# A nanobody against a plant tautomerase/MIF protein

Our target is a protein of the tautomerase/MIF superfamily from flowering plants (Mesangiospermae), possibly a single domain of it. The site is a patch of loops beside the end of a helix, where acidic, polar and hydrophobic side chains lie close together.

Here is the target: MPCLNLSTNVNLDGVDTSSILSEASSTVAKIIGKPENYVMIVLKGSVPMSFGGTEDPAAYGELVSIGGLNADVNKKLSAAVSAILETKLSVPKSRFFLKFYDTKDHQSQEYAQCLHALHQHY

And here is the starting binder, a nanobody: DVQLVESGGGVVQPGGSLRLSCVASGYTFDIYAIGWYRQAPGKEREKVAHIDYEGDTNYADSAKGRFTISRDESKNTVYLQMNSLRPEDTAAYYCRALLRRSLRFYWGQGTLVTVSS

Predicted starting complex, target first:
């Protein structure tokens, strides 16, 4: 079950967040190769955030998936998600970090909101 | 705490050119990025191009090779040069700024571009 959790310091008031969520959801599903029904996107704005000693526009994300992540997929996801944030929120690609967790490669059930569905199946 | 005023829209035939202007006033040194967005009737507003405070530009795929964003800091003006216009470029064009201090977006009122065929 893919879950993308995005945080940005950009204020999202007046932003068409539905467009961001929709584009991110379909993009994640397509690149990972999983049904969009199982994709969760979380978007948080106005999160206090710095990078390189400045509070200029930035973003941080975590993508958790039950399988389907590898070096090639992660590269495509980083490119696609950074492009959405740059297009919609003017966050430079150089000020965005995306961390990947593939739960099939980890035997511990690390706590995350996206991992909730894994626990439901045990 | 910025104001954005667009101009330069109008009616043009396919293959023609227009130059849009966005004049910024107020706290203009606080602008992190400024750009152009467009909205055709019945469609979602979409990015066309933006330019940041360092002069780095970013274009939507639909604009690459045809449109050029630029700025004149002495006039606090951002331009969109639109060449090889097509009927699908018909839309209201809006200027948007992202301010560094507030991290908020501010919009202009828009200027209408019609490409008639």
């Amino acid at each position: 079950m893919p879950c993308l959790n995005l945080s940005t310091n950009v204020n999202l008031d007046g932003v068409d967040t539905s467009s961001i969520l929709s584009e991110a959801s379909s993009t994640v599903a397509k690149i990972i190769g999983k049904p969009e029904n199982y994709v969760m996107i979380v978007l948080k704005g106005s999160v206090p955030m710095s990078f390189g000693g400045t509070e200029d526009p930035a973003a941080y994300g975590e993508l958790v998936s039950i399988g389907g992540l590898n070096a090639d997929v992660n590269k495509k996801l980083s490119a696609a998600v950074s492009a959405i944030l740059e297009t919609k929120l003017s966050v430079p690609k150089s000020r965005f970090f995306l961390k990947f967790y593939d739960t099939k490669d980890h035997q511990s059930q690390e706590y995350a909101q996206c991992l909730h569905a894994l626990h439901q199946h045990y | 705490d910025v104001q954005l005023v667009e101009s330069g829209g109008g009616v043009v035939q396919p293959g023609g050119s227009l130059r849009l202007s966005c004049v910024a006033s107020g706290y203009t040194f606080d602008i992190y990025a400024i750009g152009w967005y467009r909205q055709a009737p019945g469609k979602e507003r979409e990015k066309v191009a933006h330019i940041d405070y360092e002069g780095d530009t970013n274009y939507a795929d639909s604009a690459k090779g045809r449109f050029t964003i630029s700025r004149d800091e002495s006039k606090n003006t951002v331009y969109l040069q639109m060449n090889s216009l097509r009927p699908e470029d018909t839309a209201a064009y809006y200027c948007r700024a992202l301010l560094r201090r507030s991290l908020r977006f501010y919009w202009g009122q828009g200027t209408l571009v019609t490409v008639s065929s």

Residues are numbered sequentially along each chain, with no antibody numbering scheme. Every structure and outcome we discuss is a model's prediction, plausible but never measured. At each step, a script makes one or more swaps in the best binder so far, which we call the template.

## CDR1 and the base of CDR3

We begin with Y53S, R96W and S102P. The binder's Arg96 hydrogen-bonds to the target's Ser90 and Lys88 backbone, while its Tyr53 and Ser102 only brush the target's Asp56 and Asn11. This variant is predicted to lose a great deal of affinity. Trp96 merely grazes Ser90, and the other two make no lasting contact. Losing the arginine's hydrogen bonds is a plausible cause, but we cannot separate the swaps.

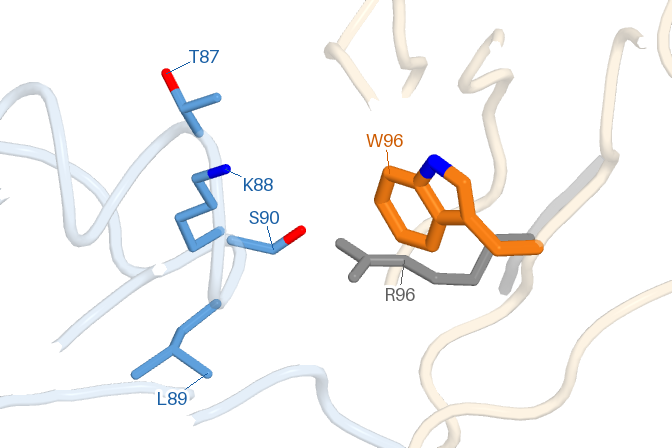
R96W beside the target's Thr87 to Ser90, with the old side chain in gray, the new one in orange and target residues in blue. Here and below, any dashes link polar atoms that lie close in one sampled model; a bond that most other predictions lack is treated as absent in the text.

Next comes Y32H, in CDR1, where the tyrosine rests against the target's Asp56, Pro57 and Pro92. With Y32H, the binder is expected to bind less tightly. Histidine keeps both prolines and hydrogen-bonds to the target's Ser90 backbone, but lets go of Asp56. Its smaller, more polar ring probably covers this surface less well.

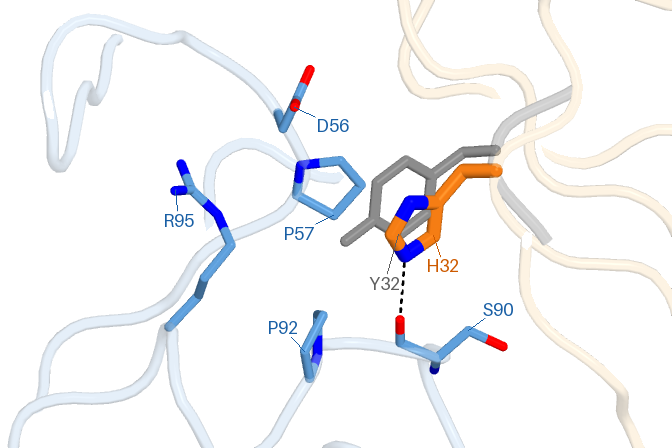
Y32H with the target's Asp56, Pro57 and Pro92.

Now take L99G, at a CDR3 leucine with no steady hold on the target. L99G likely favors complex formation, and it enters the template. Glycine makes no contact either, but the binder's His50, Leu98 and Arg100 now pack against the target's Ser90, Val10 and Asp56, respectively. Perhaps glycine's backbone freedom lets the loop settle closer.

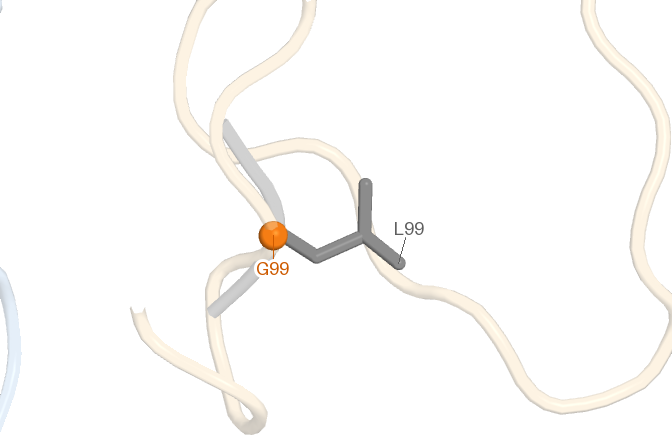
L99G, with no target residue near enough to draw.

Y32F returns us to the tyrosine lying on the target's Asp56, Pro57 and Pro92. The Y32F variant is predicted to gain affinity, so we keep it. Phenylalanine touches the same residues, so the contacts alone don't explain the gain. Aromatic rings stack well on prolines, and the hydroxyl may have been costly to bury.

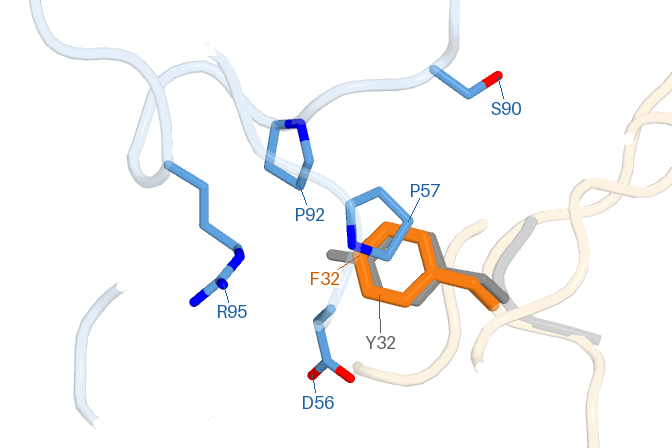
Y32F against the target's Asp56, Pro57 and Pro92.

The next step combines F32L, H50L and D52Y. Besides changing that ring, it replaces the binder's His50, which lies against the target's Glu86 and Ser90, and its Asp52, which has no stable partner. With these swaps, the binder is expected to bind far less tightly. The model cannot place it reliably, so we have no new contacts to interpret.

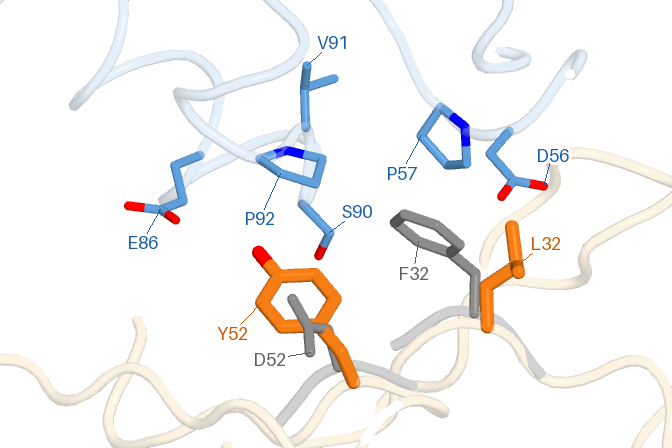
F32L and D52Y near the target's Pro57, Glu86 and Pro92.

## The CDR3 arginines and their surroundings

Consider R96D, R100N and R104H. The binder's Arg96 bonds to the target's Lys88 backbone and Ser90, while Arg100 and Arg104 form salt bridges with the target's Asp56 and Asp13. Together, the swaps likely disfavor complex formation strongly, and no dependable pose emerges. Stripping so much positive charge from a loop facing acidic residues may be the reason.

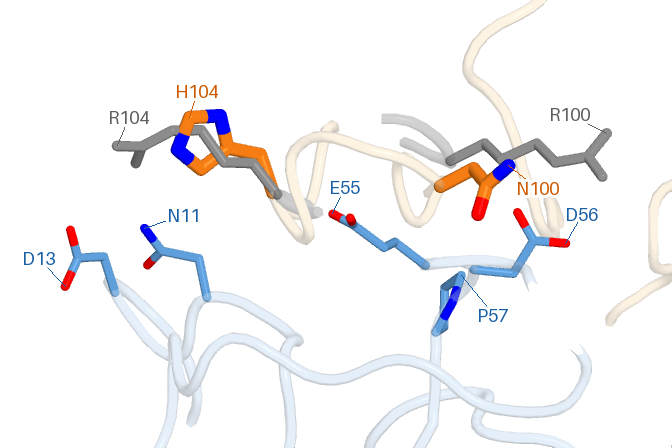
R100N and R104H, laid onto the earlier design's pose, near the target's Asn11, Asp13 and Asp56.

R100L changes only the arginine paired with the target's Asp56. This variant is predicted to lose much of its affinity. Again the binder's position is uncertain. Leucine offers a carboxylate neither charge nor hydrogen bonds, which suggests that this pairing anchors the loop.

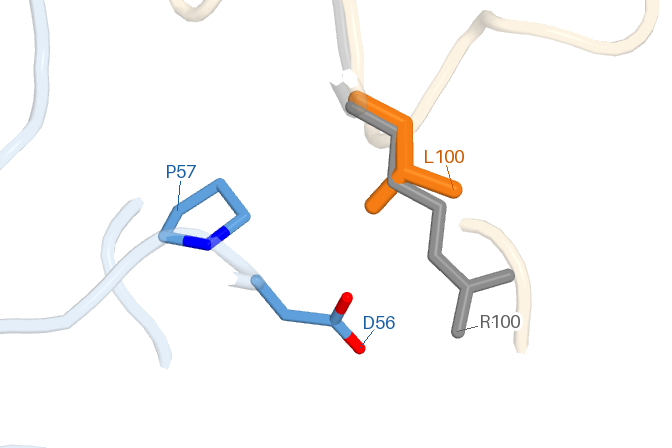
R100L beside the target's Asp56 and Pro57.

Over in CDR1, A33G removes a methyl group that just reaches the target's Ser90. With A33G, we expect weaker binding. Glycine loses that contact, and although the binder's His50 gains a hydrogen bond to Ser90, both it and Asn58 stop packing on the target's Glu86. A little bulk here may support the neighboring contacts.

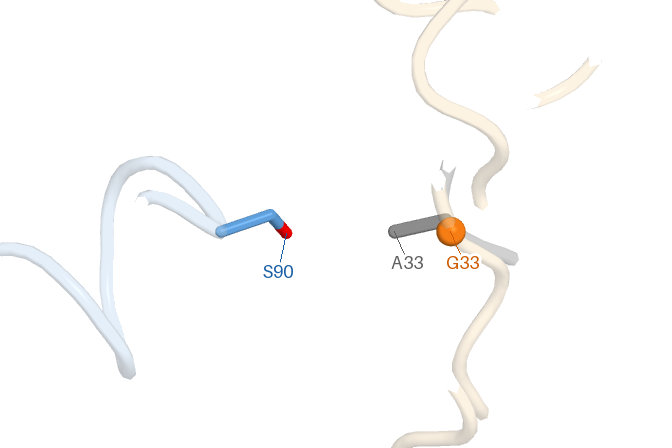
A33G next to the target's Ser90.

With R100P, we are back at the binder's salt bridge to the target's Asp56. R100P likely disfavors complex formation by a wide margin. Proline makes no steady contact, and some CDR2 packing on the target's Ser90 and Glu86 disappears. The missing charge probably matters, and proline may also constrain the loop.

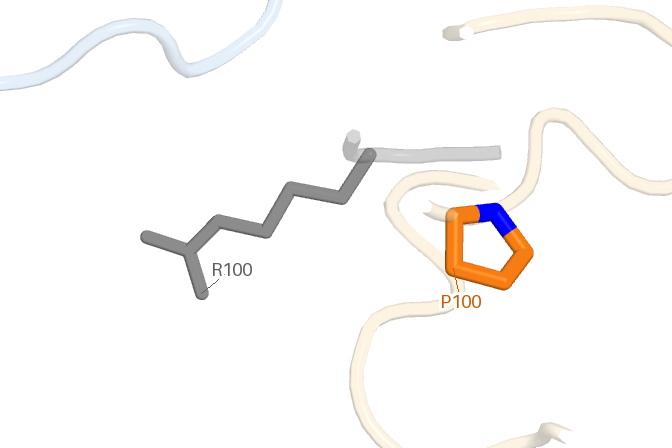
R100P, with the old binder laid onto the new pose and no target residue close enough to draw.

Now we have F32M, N58P and R96I. The binder's Phe32 covers the target's Asp56 and both prolines, Asn58 hydrogen-bonds to the target's Glu86, and Arg96 bonds to its Lys88 backbone and Ser90. The prediction is a large loss of affinity. Methionine keeps only the prolines, Pro58 touches Glu86 without a hydrogen bond, and Ile96 finds no partner. Any of these losses could contribute.

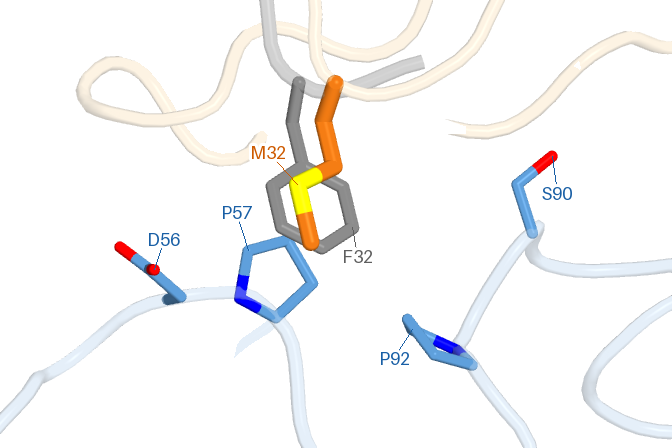
F32M with the target's Asp56, Pro57 and Pro92.

N58Q, R96N and L103Y revisit the binder's Asn58 and Arg96, with those same bonds. They also change its Leu103, which lies on the target's Asn9 and Pro57 and pairs backbone to backbone with Asn11. This binder is expected to bind less tightly. Tyr103 adds packing on the target's Val10 and Glu55 and a bond to the Glu55 backbone, and the binder's Lys47 gains hydrogen bonds too. But Gln58 only packs on Glu86, Asn96 loses its hold, and Arg104's salt bridge goes. The gains apparently cannot cover the losses.

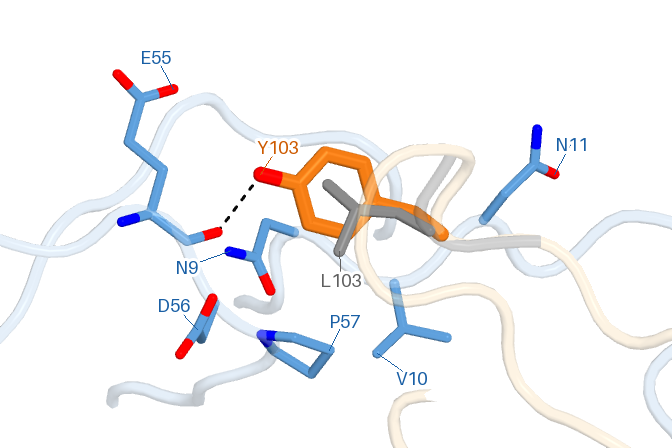
L103Y among the target's Asn9, Val10, Asn11, Glu55 and Pro57.

Here is F32L by itself, replacing the ring that spans the target's Asp56, Pro57 and Pro92. F32L likely disfavors complex formation sharply. Leucine reaches only Pro57, and packing by the binder's His50, Asn58 and Arg100 falls away. Being hydrophobic is apparently not enough here: the site seems to need a broad, flat ring.

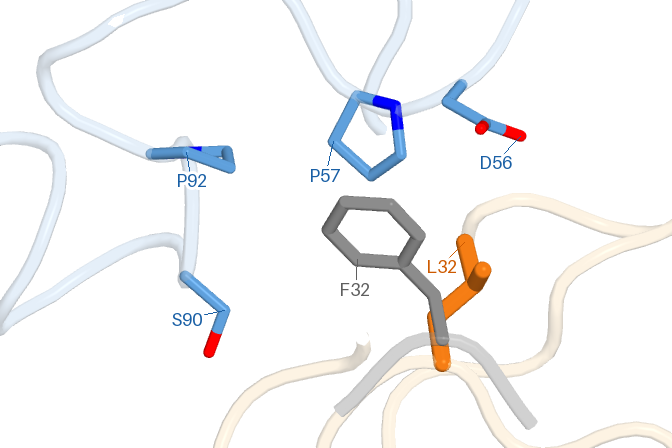
F32L facing the target's Asp56, Pro57 and Pro92.

Then come R100I, R104L and F105W. The arginines pair with the target's Asp56 and Asp13, and the binder's Phe105 sits on the target's Val10, Val15 and Leu89. This variant is predicted to lose affinity heavily, and it has no trustworthy pose. Given what leucine and proline do at position 100, that swap alone might suffice, so we learn little about the others.

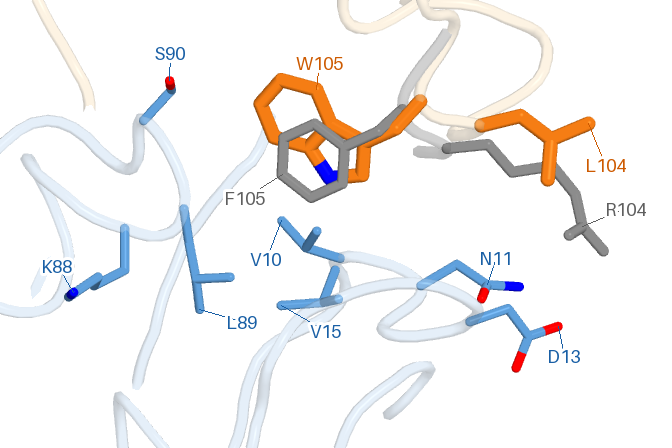
F105W and R104L, laid onto the earlier design's pose, near the target's Val10, Asp13, Val15 and Leu89.

R100Q puts a neutral, polar side chain in place of the arginine bridging to the target's Asp56. With R100Q, binding is expected to weaken, though less than with leucine or proline. Glutamine still packs on Asp56 and hydrogen-bonds to it, while the binder's Arg104 loses its bridge to the target's Asp13. A hydrogen bond seems to be a partial substitute for the charge.

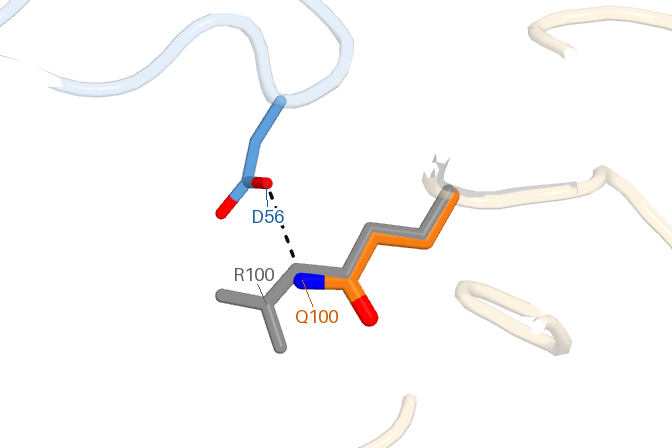
R100Q beside the target's Asp56.

## The far end of CDR3 and the CDR2 edge

This step brings A33V, L103K and F105L. The binder's Ala33 grazes the target's Ser90, Leu103 lies on its Asn9 and Pro57, and Phe105 covers its Val10, Val15 and Leu89. The combination likely favors complex formation, and it becomes the template. Val33 packs on Ser90, while Lys103 keeps the backbone pairing with the target's Asn11, adds Val10 and bonds to the Glu55 backbone. Leu105 retains only Leu89. Elsewhere, the binder's Lys47 forms a salt bridge with the target's Glu86, and Arg96 reaches its Thr87 backbone. The added polar contacts may help, but no single swap can take the credit.

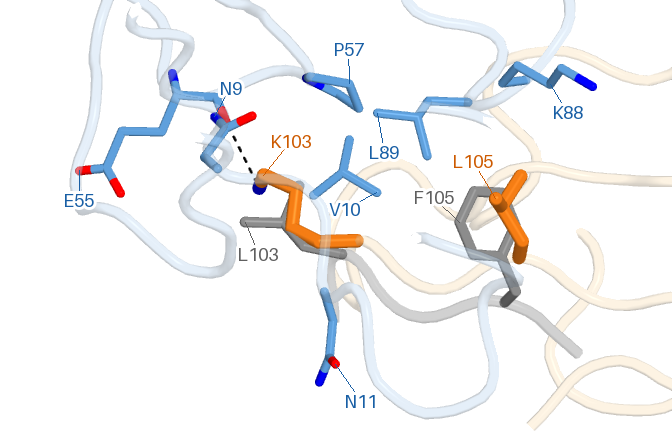
L103K and F105L with the target's Asn9, Val10, Glu55, Pro57 and Leu89.

L98F enlarges a binder leucine nestled among the target's Val10, Pro57 and Ser90. The L98F variant is predicted to suffer a large drop in affinity. The model finds no convincing placement, possibly because the rigid ring overfills this space.

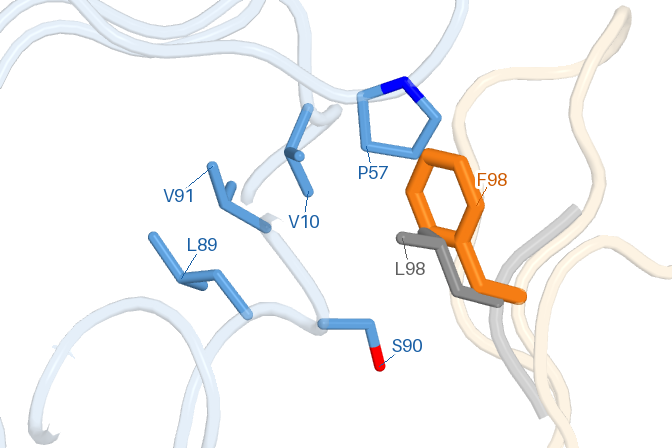
L98F amid the target's Val10, Pro57, Leu89 and Ser90.

Now consider E54D, N58R and R104N. In this template, the binder's Glu54 has no steady contact, Asn58 only skims the target's Glu86, and Arg104 rests on its Asn11 with no salt bridge. With these swaps, we expect tighter binding, and all are carried forward. Arg58 forms a salt bridge with Glu86, Asn104 hydrogen-bonds to Asn11, and Asp54 stays out of contact. The binder's Phe32 also reaches the target's Arg95, and Tyr53 bonds to its Ser94. Better-matched polar partners plausibly outweigh a new repulsion between the binder's Asp52 and Glu86.

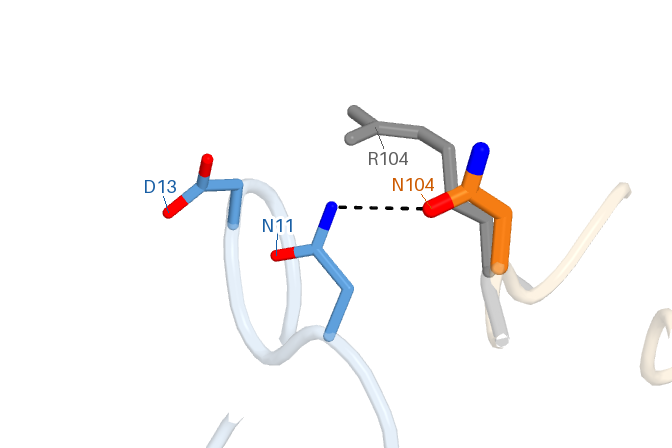
R104N near the target's Asn11 and Asp13.

Next are Y53S, T57I and L105F. The binder's Tyr53 now lies on the target's Pro92 and Arg95 and bonds to Ser94, Thr57 has no regular contact, and Leu105 touches the target's Leu89. These swaps likely disfavor complex formation. Phe105 regains the target's Val10 and Val15, but neither Ser53 nor Ile57 engages, and Phe32 slips off Arg95. Losing the tyrosine may cost more than the phenylalanine returns, though no variant isolates it.

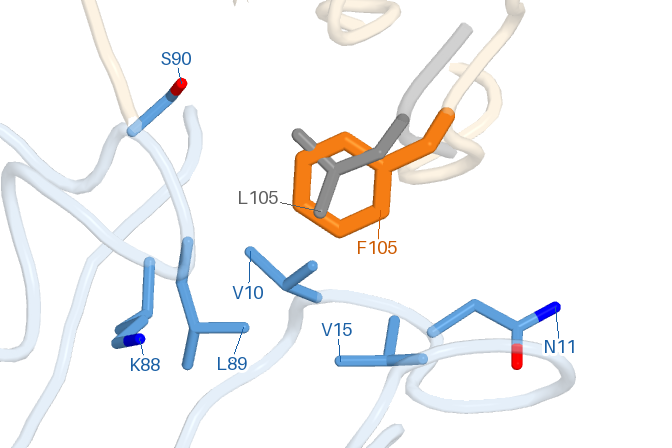
L105F with the target's Val10, Val15 and Leu89.

F32L, V33A and R58G shrink the ring on the target's prolines, the valine on its Ser90 and the arginine paired with its Glu86. This variant is predicted to lose a great deal of affinity, and its pose is unresolved. That fits the earlier result for F32L alone, and the other swaps may add to it.

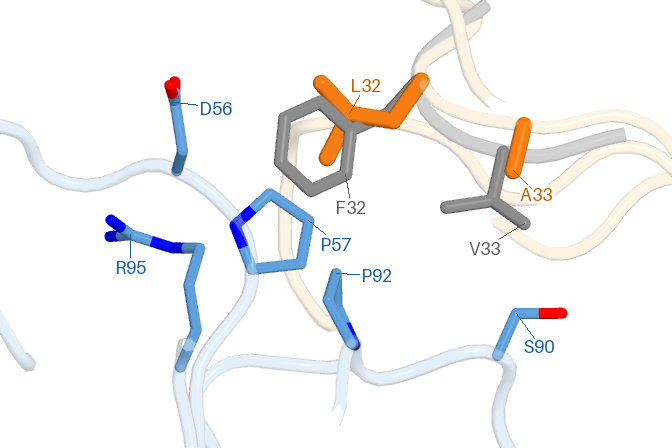
F32L and V33A, laid onto the earlier design's pose, near the target's Pro57, Ser90 and Pro92.

## The whole interface

The best design overall carries Y32F, A33V, E54D, N58R, L99G, L103K, R104N and F105L. It is predicted to bind far more tightly than the starting nanobody, with a confidently modelled interface.

Its sequence is: DVQLVESGGGVVQPGGSLRLSCVASGYTFDIFVIGWYRQAPGKEREKVAHIDYDGDTRYADSAKGRFTISRDESKNTVYLQMNSLRPEDTAAYYCRALGRRSKNLYWGQGTLVTVSS

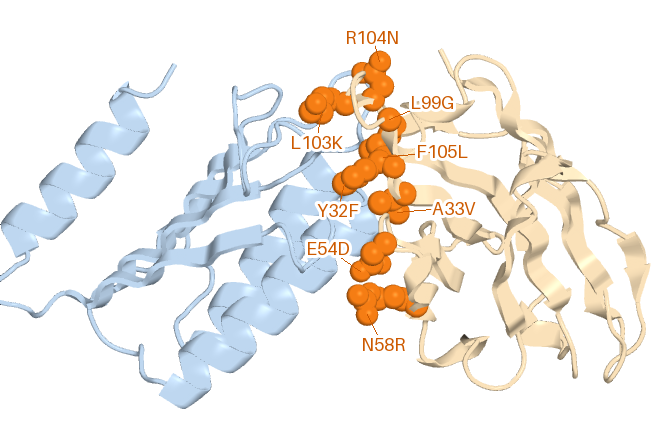
The final complex, with the target in pale blue, the binder in pale orange and side chains that differ from the start as orange spheres.

So what does this target want? Single swaps give the clearest evidence. The predictions favor phenylalanine at binder position 32, across the target's Pro57 and Pro92, and arginine at 100, against its Asp56. They favor leucine over a larger ring at 98, glycine at 99, and some side chain at 33 to meet the target's Ser90.

Combined swaps give more tentative guidance. Along the target's helix end, the predictions favor Arg96 bonding to the backbone and Ser90, with Lys47 and Arg58 facing Glu86. They also support the binder's Tyr53 on the target's Pro92 and Arg95, its Lys103 and Asn104 bonding to the target's Asn11, and a hydrophobic residue at 105 on the target's Leu89.

The changes they argue against are shrinking the ring at 32, crowding 98, removing the charge at 100 and, less certainly, giving up the hydrogen bonds at 96.